Mutations in a nanobody directed at a bacterial HEPN domain-containing protein

The nanobody covered a mostly helical surface of its target, a bacterial HEPN domain-containing protein. There, aromatic and aliphatic side chains lay between a group of charged residues and a histidine-bearing loop. All structures and outcomes were obtained by calculation, and none by experiment.

Target: MAKLAQAWQRSSREDFKVAKSLFDNKHYAYCLFFCHLAVEKALKRIYLLRQQKLPPFVHNLVRIADESGLQLDNALRMDLQELTTFNIKARYEIVKAQFHRQANKSYTQKWPTRSTEILNLLKKAR

Starting nanobody: QVQLQESGGGLVQPGGSLRLSCAASGTLSKLPYLGWYRQAPGKERELVASILYSGDTDYAESVEGRFTISRDNVKNTLYLQMNSLKPEDTAMYYCRDMIGDSWGQGTQVTVSS

Predicted complex (target, then binder):
């Protein structure tokens, strides 16, 4: 349990570094995917620590957070809902042109910052 | 799920070269984003190079100019050419399907006098 929680925390940090590098290299769609992946792993760590059970094998961030017992205000819930869409779009279509066209610097740039805030909050959760 | 198998590791003297390969199998899908990671003893795993299906690449600062990542999209094979190897490059090297979050078992690279 504790070793798996540490592994998710490390993997979350690794993947968030990838998200930031992808943003700097202007690969905005992939940046959004890795923002989701980093937050997913952080939430799965919280789930494991709070419930003492393996988290569900899903990508829905709101579901992981709710089932972990974490209290979500409306703003955080909406952010997790939007982040969840980034994983679904990429996994459904490996090179989906529509997702890549929708992601641009203006849309994407808030998400590394917002993801930092979310990850910091989740780091302090028990 | 994609299956990944690394090869090409070994023992090499400082200044030497090695070429790592990673064969991908188990699906016919095109892999949009691939990477090489390494983990030295007692250290956290780090991304050293990555490549998109388009051919766009990115490198860790510590290996830029010495390592070259490339891919064969027809064979779904990923390569890492490592030149001017240093003792600090000693690590287990892993390939990763970045989107599918799948990892190979790793290949050891050891750089020593």
């Amino acid at each position: 349990m504790a070793k798996l929680a540490q592994a998710w925390q490390r993997s979350s940090r690794e993947d968030f570094k990838v998200a930031k590098s992808l943003f700097d290299n202007k690969h905005y769609a992939y940046c959004l995917f890795f923002c989701h992946l980093a937050v997913e792993k952080a939430l799965k760590r919280i789930y494991l620590l709070r419930q003492q059970k393996l988290p569900p094998f899903v990508h829905n961030l709101v579901r992981i957070a709710d089932e972990s017992g974490l209290q979500l205000d409306n703003a955080l819930r909406m952010d997790l809902q939007e982040l969840t869409t980034f994983n679904i779009k990429a996994r459904y279509e490996i090179v989906k042109a529509q997702f890549h066209r929708q992601a641009n610097k203006s849309y994407t740039q808030k998400w590394p910052t917002r993801s930092t805030e979310i990850l910091n909050l989740l780091k302090k959760a028990r | 799920q994609v299956q990944l198998q690394e090869s090409g590791g070994g023992l090499v003297q400082p200044g030497g070269s090695l070429r790592l390969s990673c064969a991908a199998s188990g699906t016919l899908s095109k892999l949009p984003y691939l990477g090489w990671y390494r983990q030295a003893p007692g250290k956290e795993r780090e991304l050293v190079a990555s490549i998109l299906y388009s051919g766009d690449t990115d490198y860790a600062e510590s290996v830029e100019g010495r390592f070259t990542i490339s891919r064969d999209n027809v064979k779904n094979t990923l390569y890492l050419q490592m030149n001017s190897l240093k003792p600090e490059d000693t690590a287990m090297y892993y390939c990763r399907d970045m989107i599918g979050d799948s990892w190979g078992q790793g290949t050891q690279v050891t750089v020593s006098s």

Numbering was sequential along each chain, without an antibody scheme, and all mutations were in the binder. Initially, binder Tyr33 (CDR1), Leu52 (CDR2), Met98 and Ile99 (CDR3) covered a hydrophobic patch around target Tyr30 and Phe34. Binder Glu44, Arg45, Arg96 and Asp101 formed salt bridges with target Arg13, Glu14, Asp15 and Lys41, respectively. This sequence served as the first working design.

Round 1 combined p.Leu52Met, p.Arg96Glu and p.Ile99Lys and came out far behind in the prediction. The binder could not be placed reliably. Plausibly, glutamate repelled target Asp15, arginine's former partner, while lysine brought a charge against target Tyr30 and Phe33.

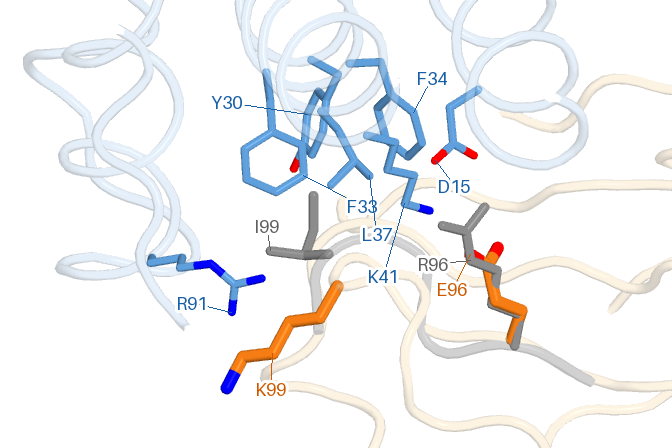
Binder p.Ile99Lys and p.Arg96Glu, overlaid on the earlier pose near target Asp15, Tyr30 and Phe33, with old side chains gray, new ones orange and target residues blue. The close-ups each come from a single predicted structure, whose polar contacts are dashed; the text goes by what most predictions agree on, which may be fewer bonds.

In round 2, p.Ser29Lys, p.Leu52Phe and p.Asp101Ser were together predicted to be neutral and were not kept. Binder Phe52 reached target Leu22, but Ser101 gave up the salt bridge to target Lys41, so gains and losses may have cancelled. Position 29 in CDR1 made no lasting contact with either side chain.

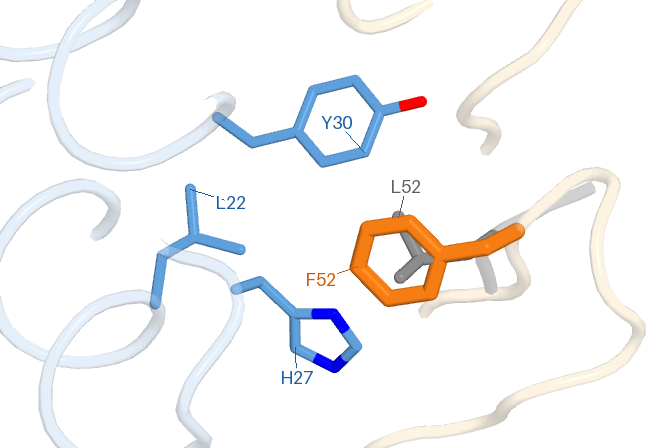
Binder p.Leu52Phe with target Leu22, His27 and Tyr30.

Predicted binding was stronger with p.Asp56Asn and p.Ile99Phe in round 3, and this became the working design. Binder Asn56 in CDR2 lay against target His27, as aspartate had. Phe99 kept target Tyr30 and Phe33 and added Phe34, Ile94 and Arg91, the last also through a backbone hydrogen bond. The broader ring probably helped, although neither mutation was tested alone.

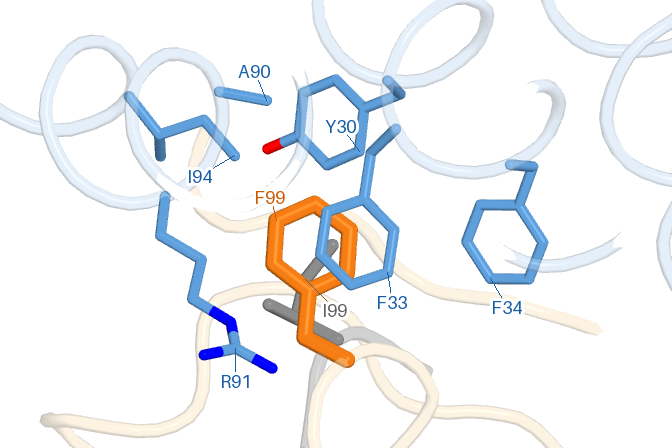
Binder p.Ile99Phe with target Tyr30, Phe33, Phe34, Arg91 and Ile94.

Round 4, with p.Tyr33Ala, p.Met98Trp and p.Phe99Leu, was predicted to be strongly deleterious. No dependable complex emerged. Alanine removed the ring that had covered target Leu22, Tyr30 and Phe34, and tryptophan may have been too bulky for methionine's place beside target Val18 and Phe34.

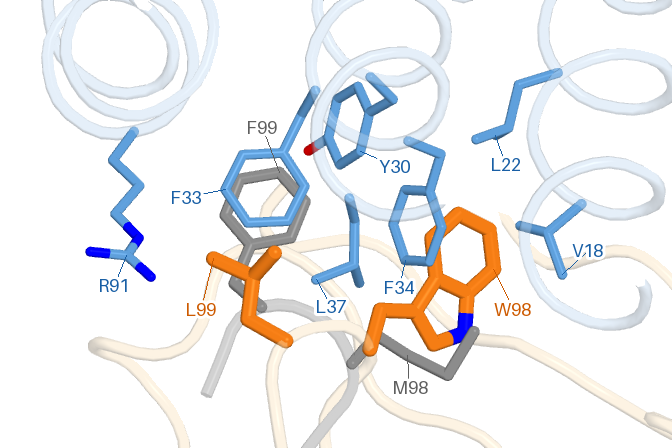
Binder p.Phe99Leu and p.Met98Trp, overlaid on the earlier pose near target Val18, Phe33 and Phe34.

The pair p.Tyr33Phe and p.Phe99Ile in round 5 was far inferior by the score. The binder's new Phe33 kept the same partners despite lacking the hydroxyl, whereas Ile99 lost target Phe34, Ile94 and the hydrogen bond to Arg91. Either change could have contributed.

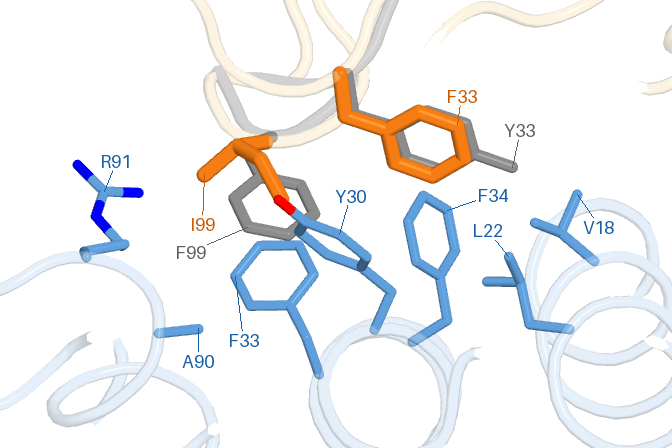
Binder p.Phe99Ile and p.Tyr33Phe with target Leu22, Tyr30, Phe33 and Phe34.

In round 6, p.Pro32Lys and p.Phe99Val were expected to reduce affinity sharply. The binder's placement became uncertain. Proline in CDR1 had only grazed target Tyr30, while valine offered much less surface than phenylalanine to the target's aromatic patch.

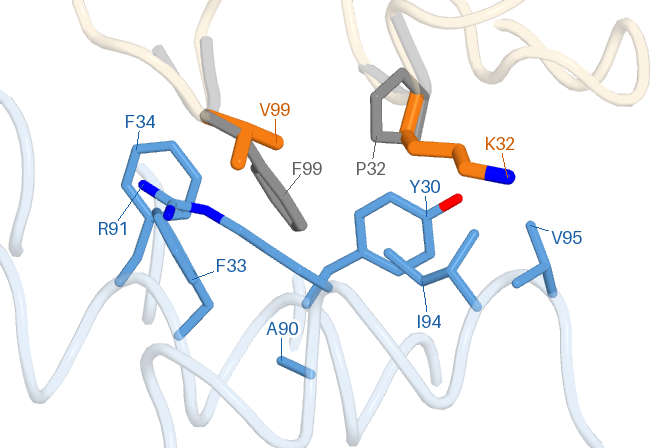
Binder p.Phe99Val and p.Pro32Lys, overlaid on the earlier pose near target Tyr30, Phe33 and Ile94.

Round 7 tested p.Pro32Ser alone, and predicted binding was much weaker. No credible pose remained, a loss that proline's marginal contact with target Tyr30 did not explain. Its rigid ring may have held CDR1 in shape and positioned the neighboring binder Tyr33.

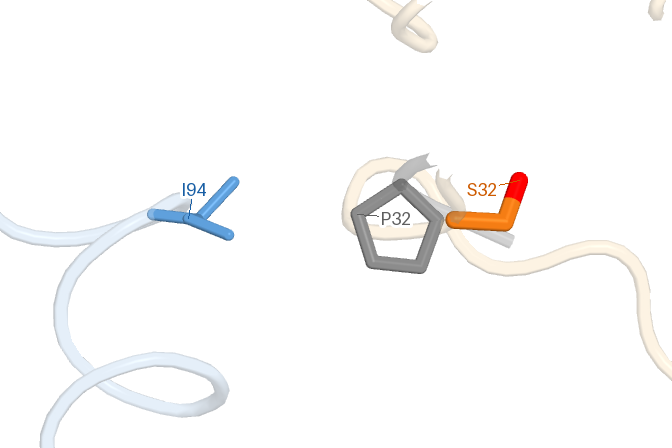
Binder p.Pro32Ser, overlaid on the earlier pose near target Ile94.

The single mutation p.Asp101Glu in round 8 came out behind in the prediction. The longer CDR3 side chain kept the salt bridge to target Lys41, remained near the like-charged Asp15 and gained contact with Leu37. These contacts did not account for the decline.

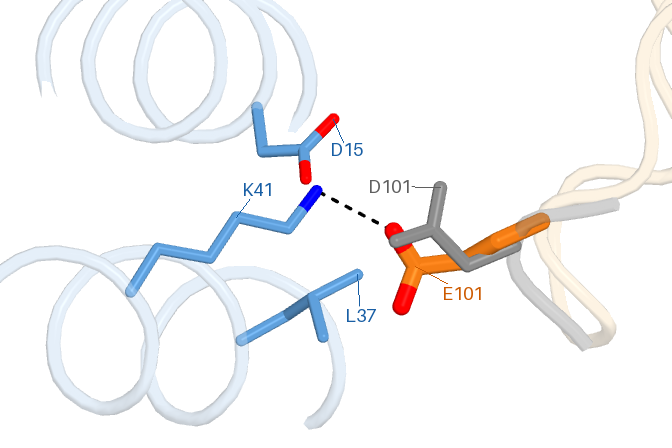
Binder p.Asp101Glu with target Asp15, Leu37 and Lys41.

Round 9 introduced p.Leu52His, p.Tyr53Asp and p.Phe99Leu, which were jointly predicted to be beneficial and were carried forward. Binder His52 kept target His27 and Tyr30, and binder Asp58 gained a hydrogen bond to target His27. However, Asp53 in CDR2 lost tyrosine's contacts with target Ile94 and Val95 and its backbone hydrogen bond to Tyr30, while Leu99 touched only target Tyr30 and Phe33. With so much contact lost, the advantage had no evident explanation.

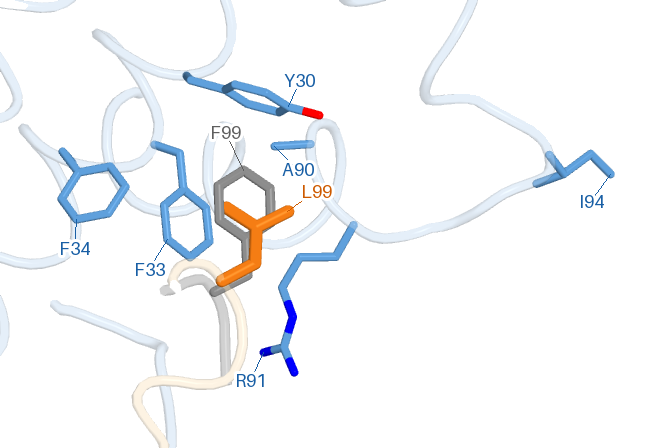
Binder p.Phe99Leu with target Tyr30, Phe33, Phe34 and Arg91.

With p.Pro32Val, p.Arg96His and p.Met98Ile, round 10 fell far behind the new working design in the prediction. The complex was poorly defined. Besides the proline's removal, the shorter, mostly uncharged histidine probably could not replace the salt bridge to target Asp15, and branched isoleucine may have fitted poorly against target Phe34.

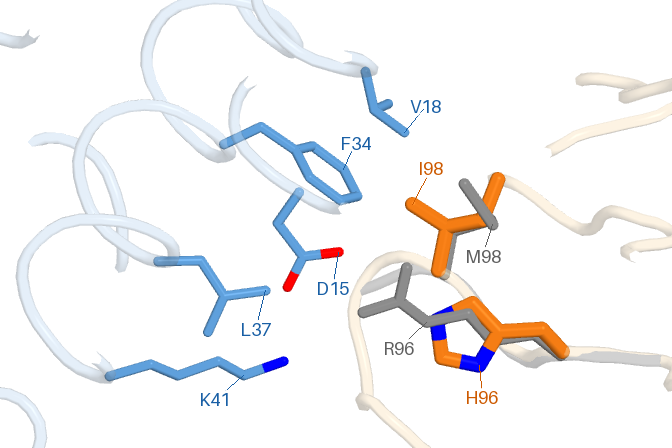
Binder p.Met98Ile and p.Arg96His, overlaid on the earlier pose near target Asp15 and Phe34.

Round 11 brought together p.Asp58Val, p.Arg96Thr and p.Met98Phe, with a large expected reduction in affinity. No trustworthy arrangement was found. Valine could not hydrogen-bond to target His27, threonine had no charge for target Asp15, and a rigid ring replaced flexible methionine beside target Phe34.

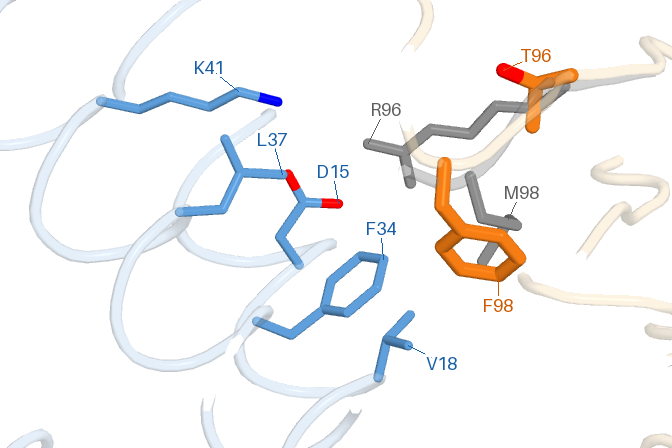
Binder p.Met98Phe and p.Arg96Thr, overlaid on the earlier pose near target Asp15 and Phe34.

In round 12, p.Asp58Tyr, p.Leu99Phe and p.Gly100Ile were predicted to be highly deleterious. The pose was unreliable. Because phenylalanine had fitted at binder position 99 earlier, the likelier causes were a bulky tyrosine near target His27 or the loss of a glycine that made no stable contact but may have let CDR3 bend.

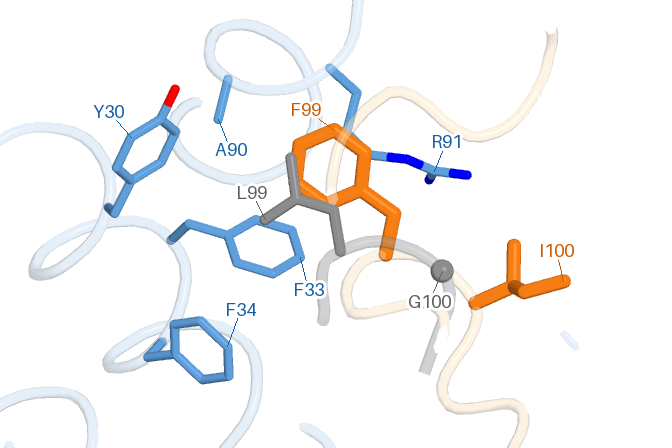
Binder p.Leu99Phe and p.Gly100Ile with target Tyr30, Phe33 and Phe34.

Predicted binding was essentially unchanged by p.Asp58Ser in round 13, and the working design retained aspartate. Serine lost the hydrogen bond to target His27 and only brushed Asn25, which suggested that this bond contributed little.

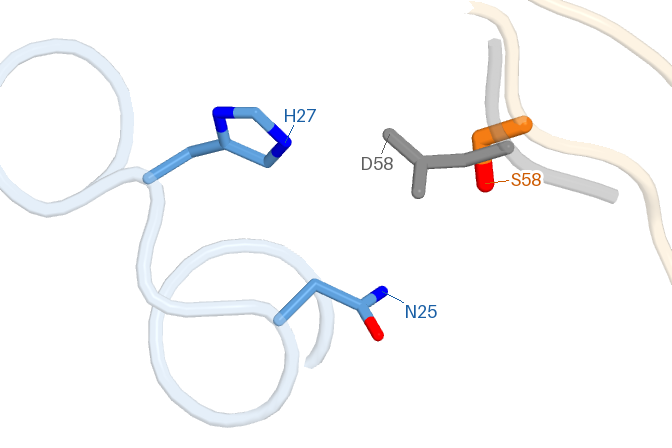
Binder p.Asp58Ser with target Asn25 and His27.

Round 14 made the single mutation p.His52Phe, which was superior by the score and entered the working design. Phenylalanine preserved the contacts with target His27 and Tyr30 and extended to Leu22, while binder Arg96 gained contact with target Phe34. A larger, nonpolar ring apparently suited this edge of the hydrophobic patch. The same residue had been neutral in round 2, but in another background and alongside other mutations.

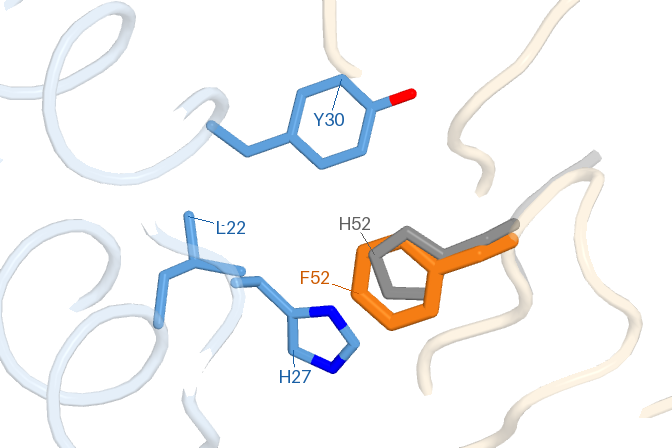
Binder p.His52Phe with target Leu22, His27 and Tyr30.

The combination of p.Tyr33Ile, p.Asp58Leu and p.Met98Val in round 15 gave much weaker predicted binding. The binder had no well-supported position. Shorter, branched residues at 33 and 98 probably covered target Leu22, Tyr30 and Phe34 less well, and leucine put a nonpolar group beside target Asn25 and His27.

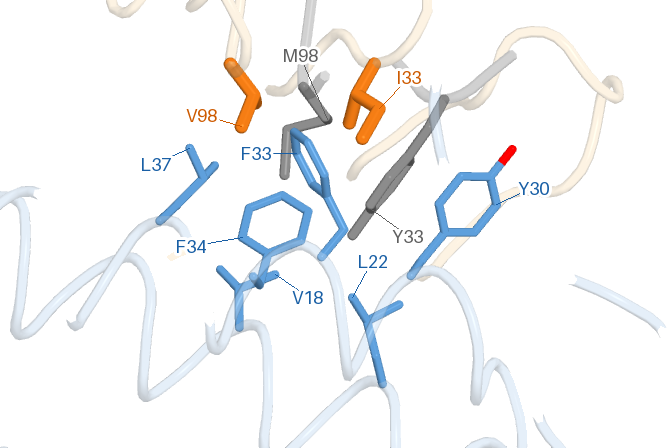
Binder p.Tyr33Ile and p.Met98Val with target Leu22, Tyr30 and Phe34.

Round 16, with p.Asp58Gly and p.Arg96Glu, was markedly inferior by the score. The binding mode was unresolved. Since binder position 58 had tolerated serine, charge reversal opposite target Asp15 was the more plausible cause, although glycine might also have loosened CDR2.

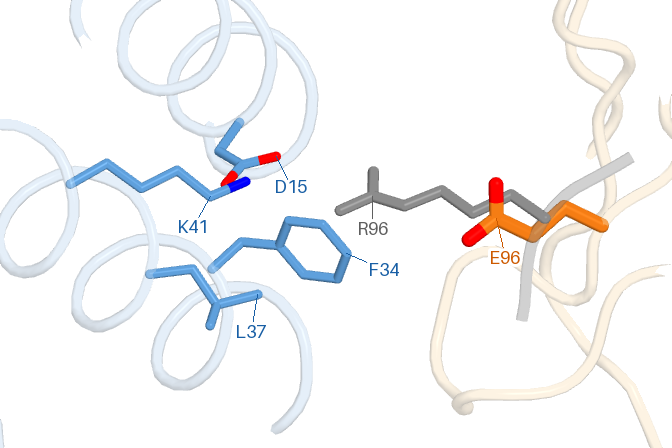
Binder p.Arg96Glu with target Asp15, Phe34 and Lys41.

In round 17, p.Tyr33Ser, p.Phe52Arg and p.Arg96Gly were expected to reduce affinity greatly. No convincing complex formed. The mutations removed both binder rings that had lain against target Leu22 and Tyr30, together with the charge paired with target Asp15.

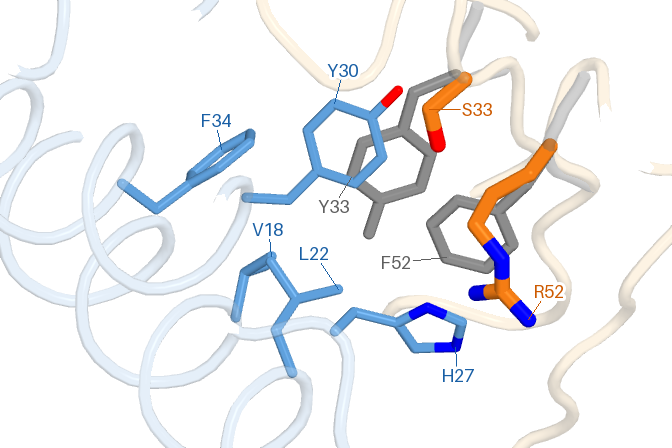
Binder p.Phe52Arg and p.Tyr33Ser, overlaid on the earlier pose near target Leu22, His27 and Tyr30.

Round 18 paired p.Pro32Trp with p.Phe52Val and came out far behind in the prediction. The binder's orientation was uncertain. Losing proline may again have disturbed CDR1, and valine was probably too small to span target Leu22, His27 and Tyr30.

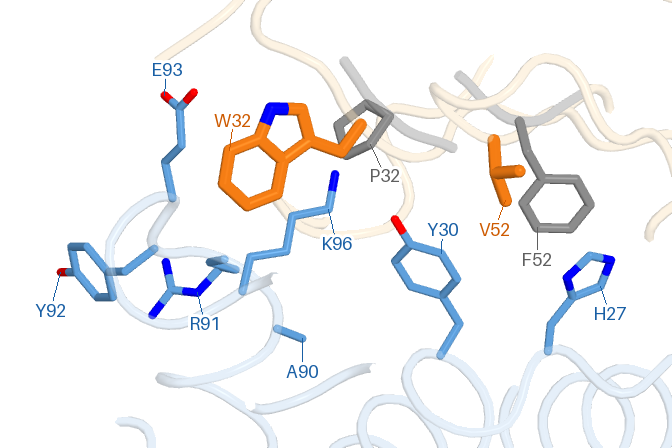
Binder p.Pro32Trp and p.Phe52Val with target His27, Tyr30 and Arg91.

The best design overall was that of round 14, which differed from the start by p.Leu52Phe, p.Tyr53Asp, p.Asp56Asn and p.Ile99Leu. It was far superior to the starting nanobody by the score, and its interface was predicted with confidence.

Final nanobody: QVQLQESGGGLVQPGGSLRLSCAASGTLSKLPYLGWYRQAPGKERELVASIFDSGNTDYAESVEGRFTISRDNVKNTLYLQMNSLKPEDTAMYYCRDMLGDSWGQGTQVTVSS

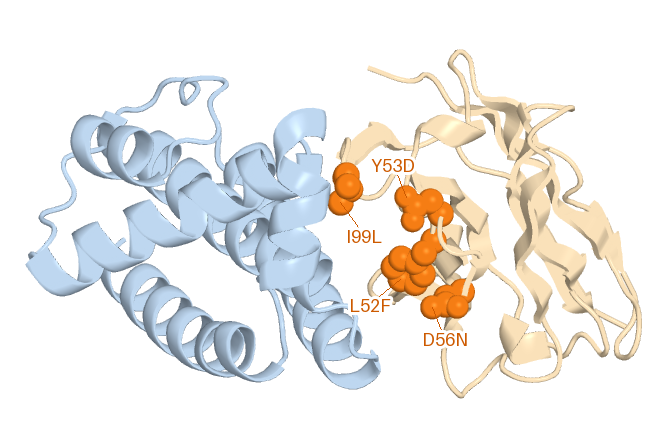
The final complex, with the target pale blue, the binder pale orange and side chains that differ from the start as orange spheres.

Overall, the predictions favored hydrophobic cover of target Leu22, Tyr30, Phe33 and Phe34, supplied by binder Tyr33, Phe52, Met98 and a leucine or phenylalanine at 99. Beside this, they favored complementary charges: binder Arg96 against target Asp15, Asp101 (in preference to glutamate) against target Lys41, and the framework residues Glu44 and Arg45, never varied, against target Arg13, Lys17 and Glu14. Binder position 58 accepted either of two small polar residues, aspartate or serine. The predictions disfavored replacing binder Pro32, despite its minimal contact. They also argued against removing the positive charge at 96, replacing Met98, or placing small or charged residues on the aromatic patch, although those changes were seen only in combination with others.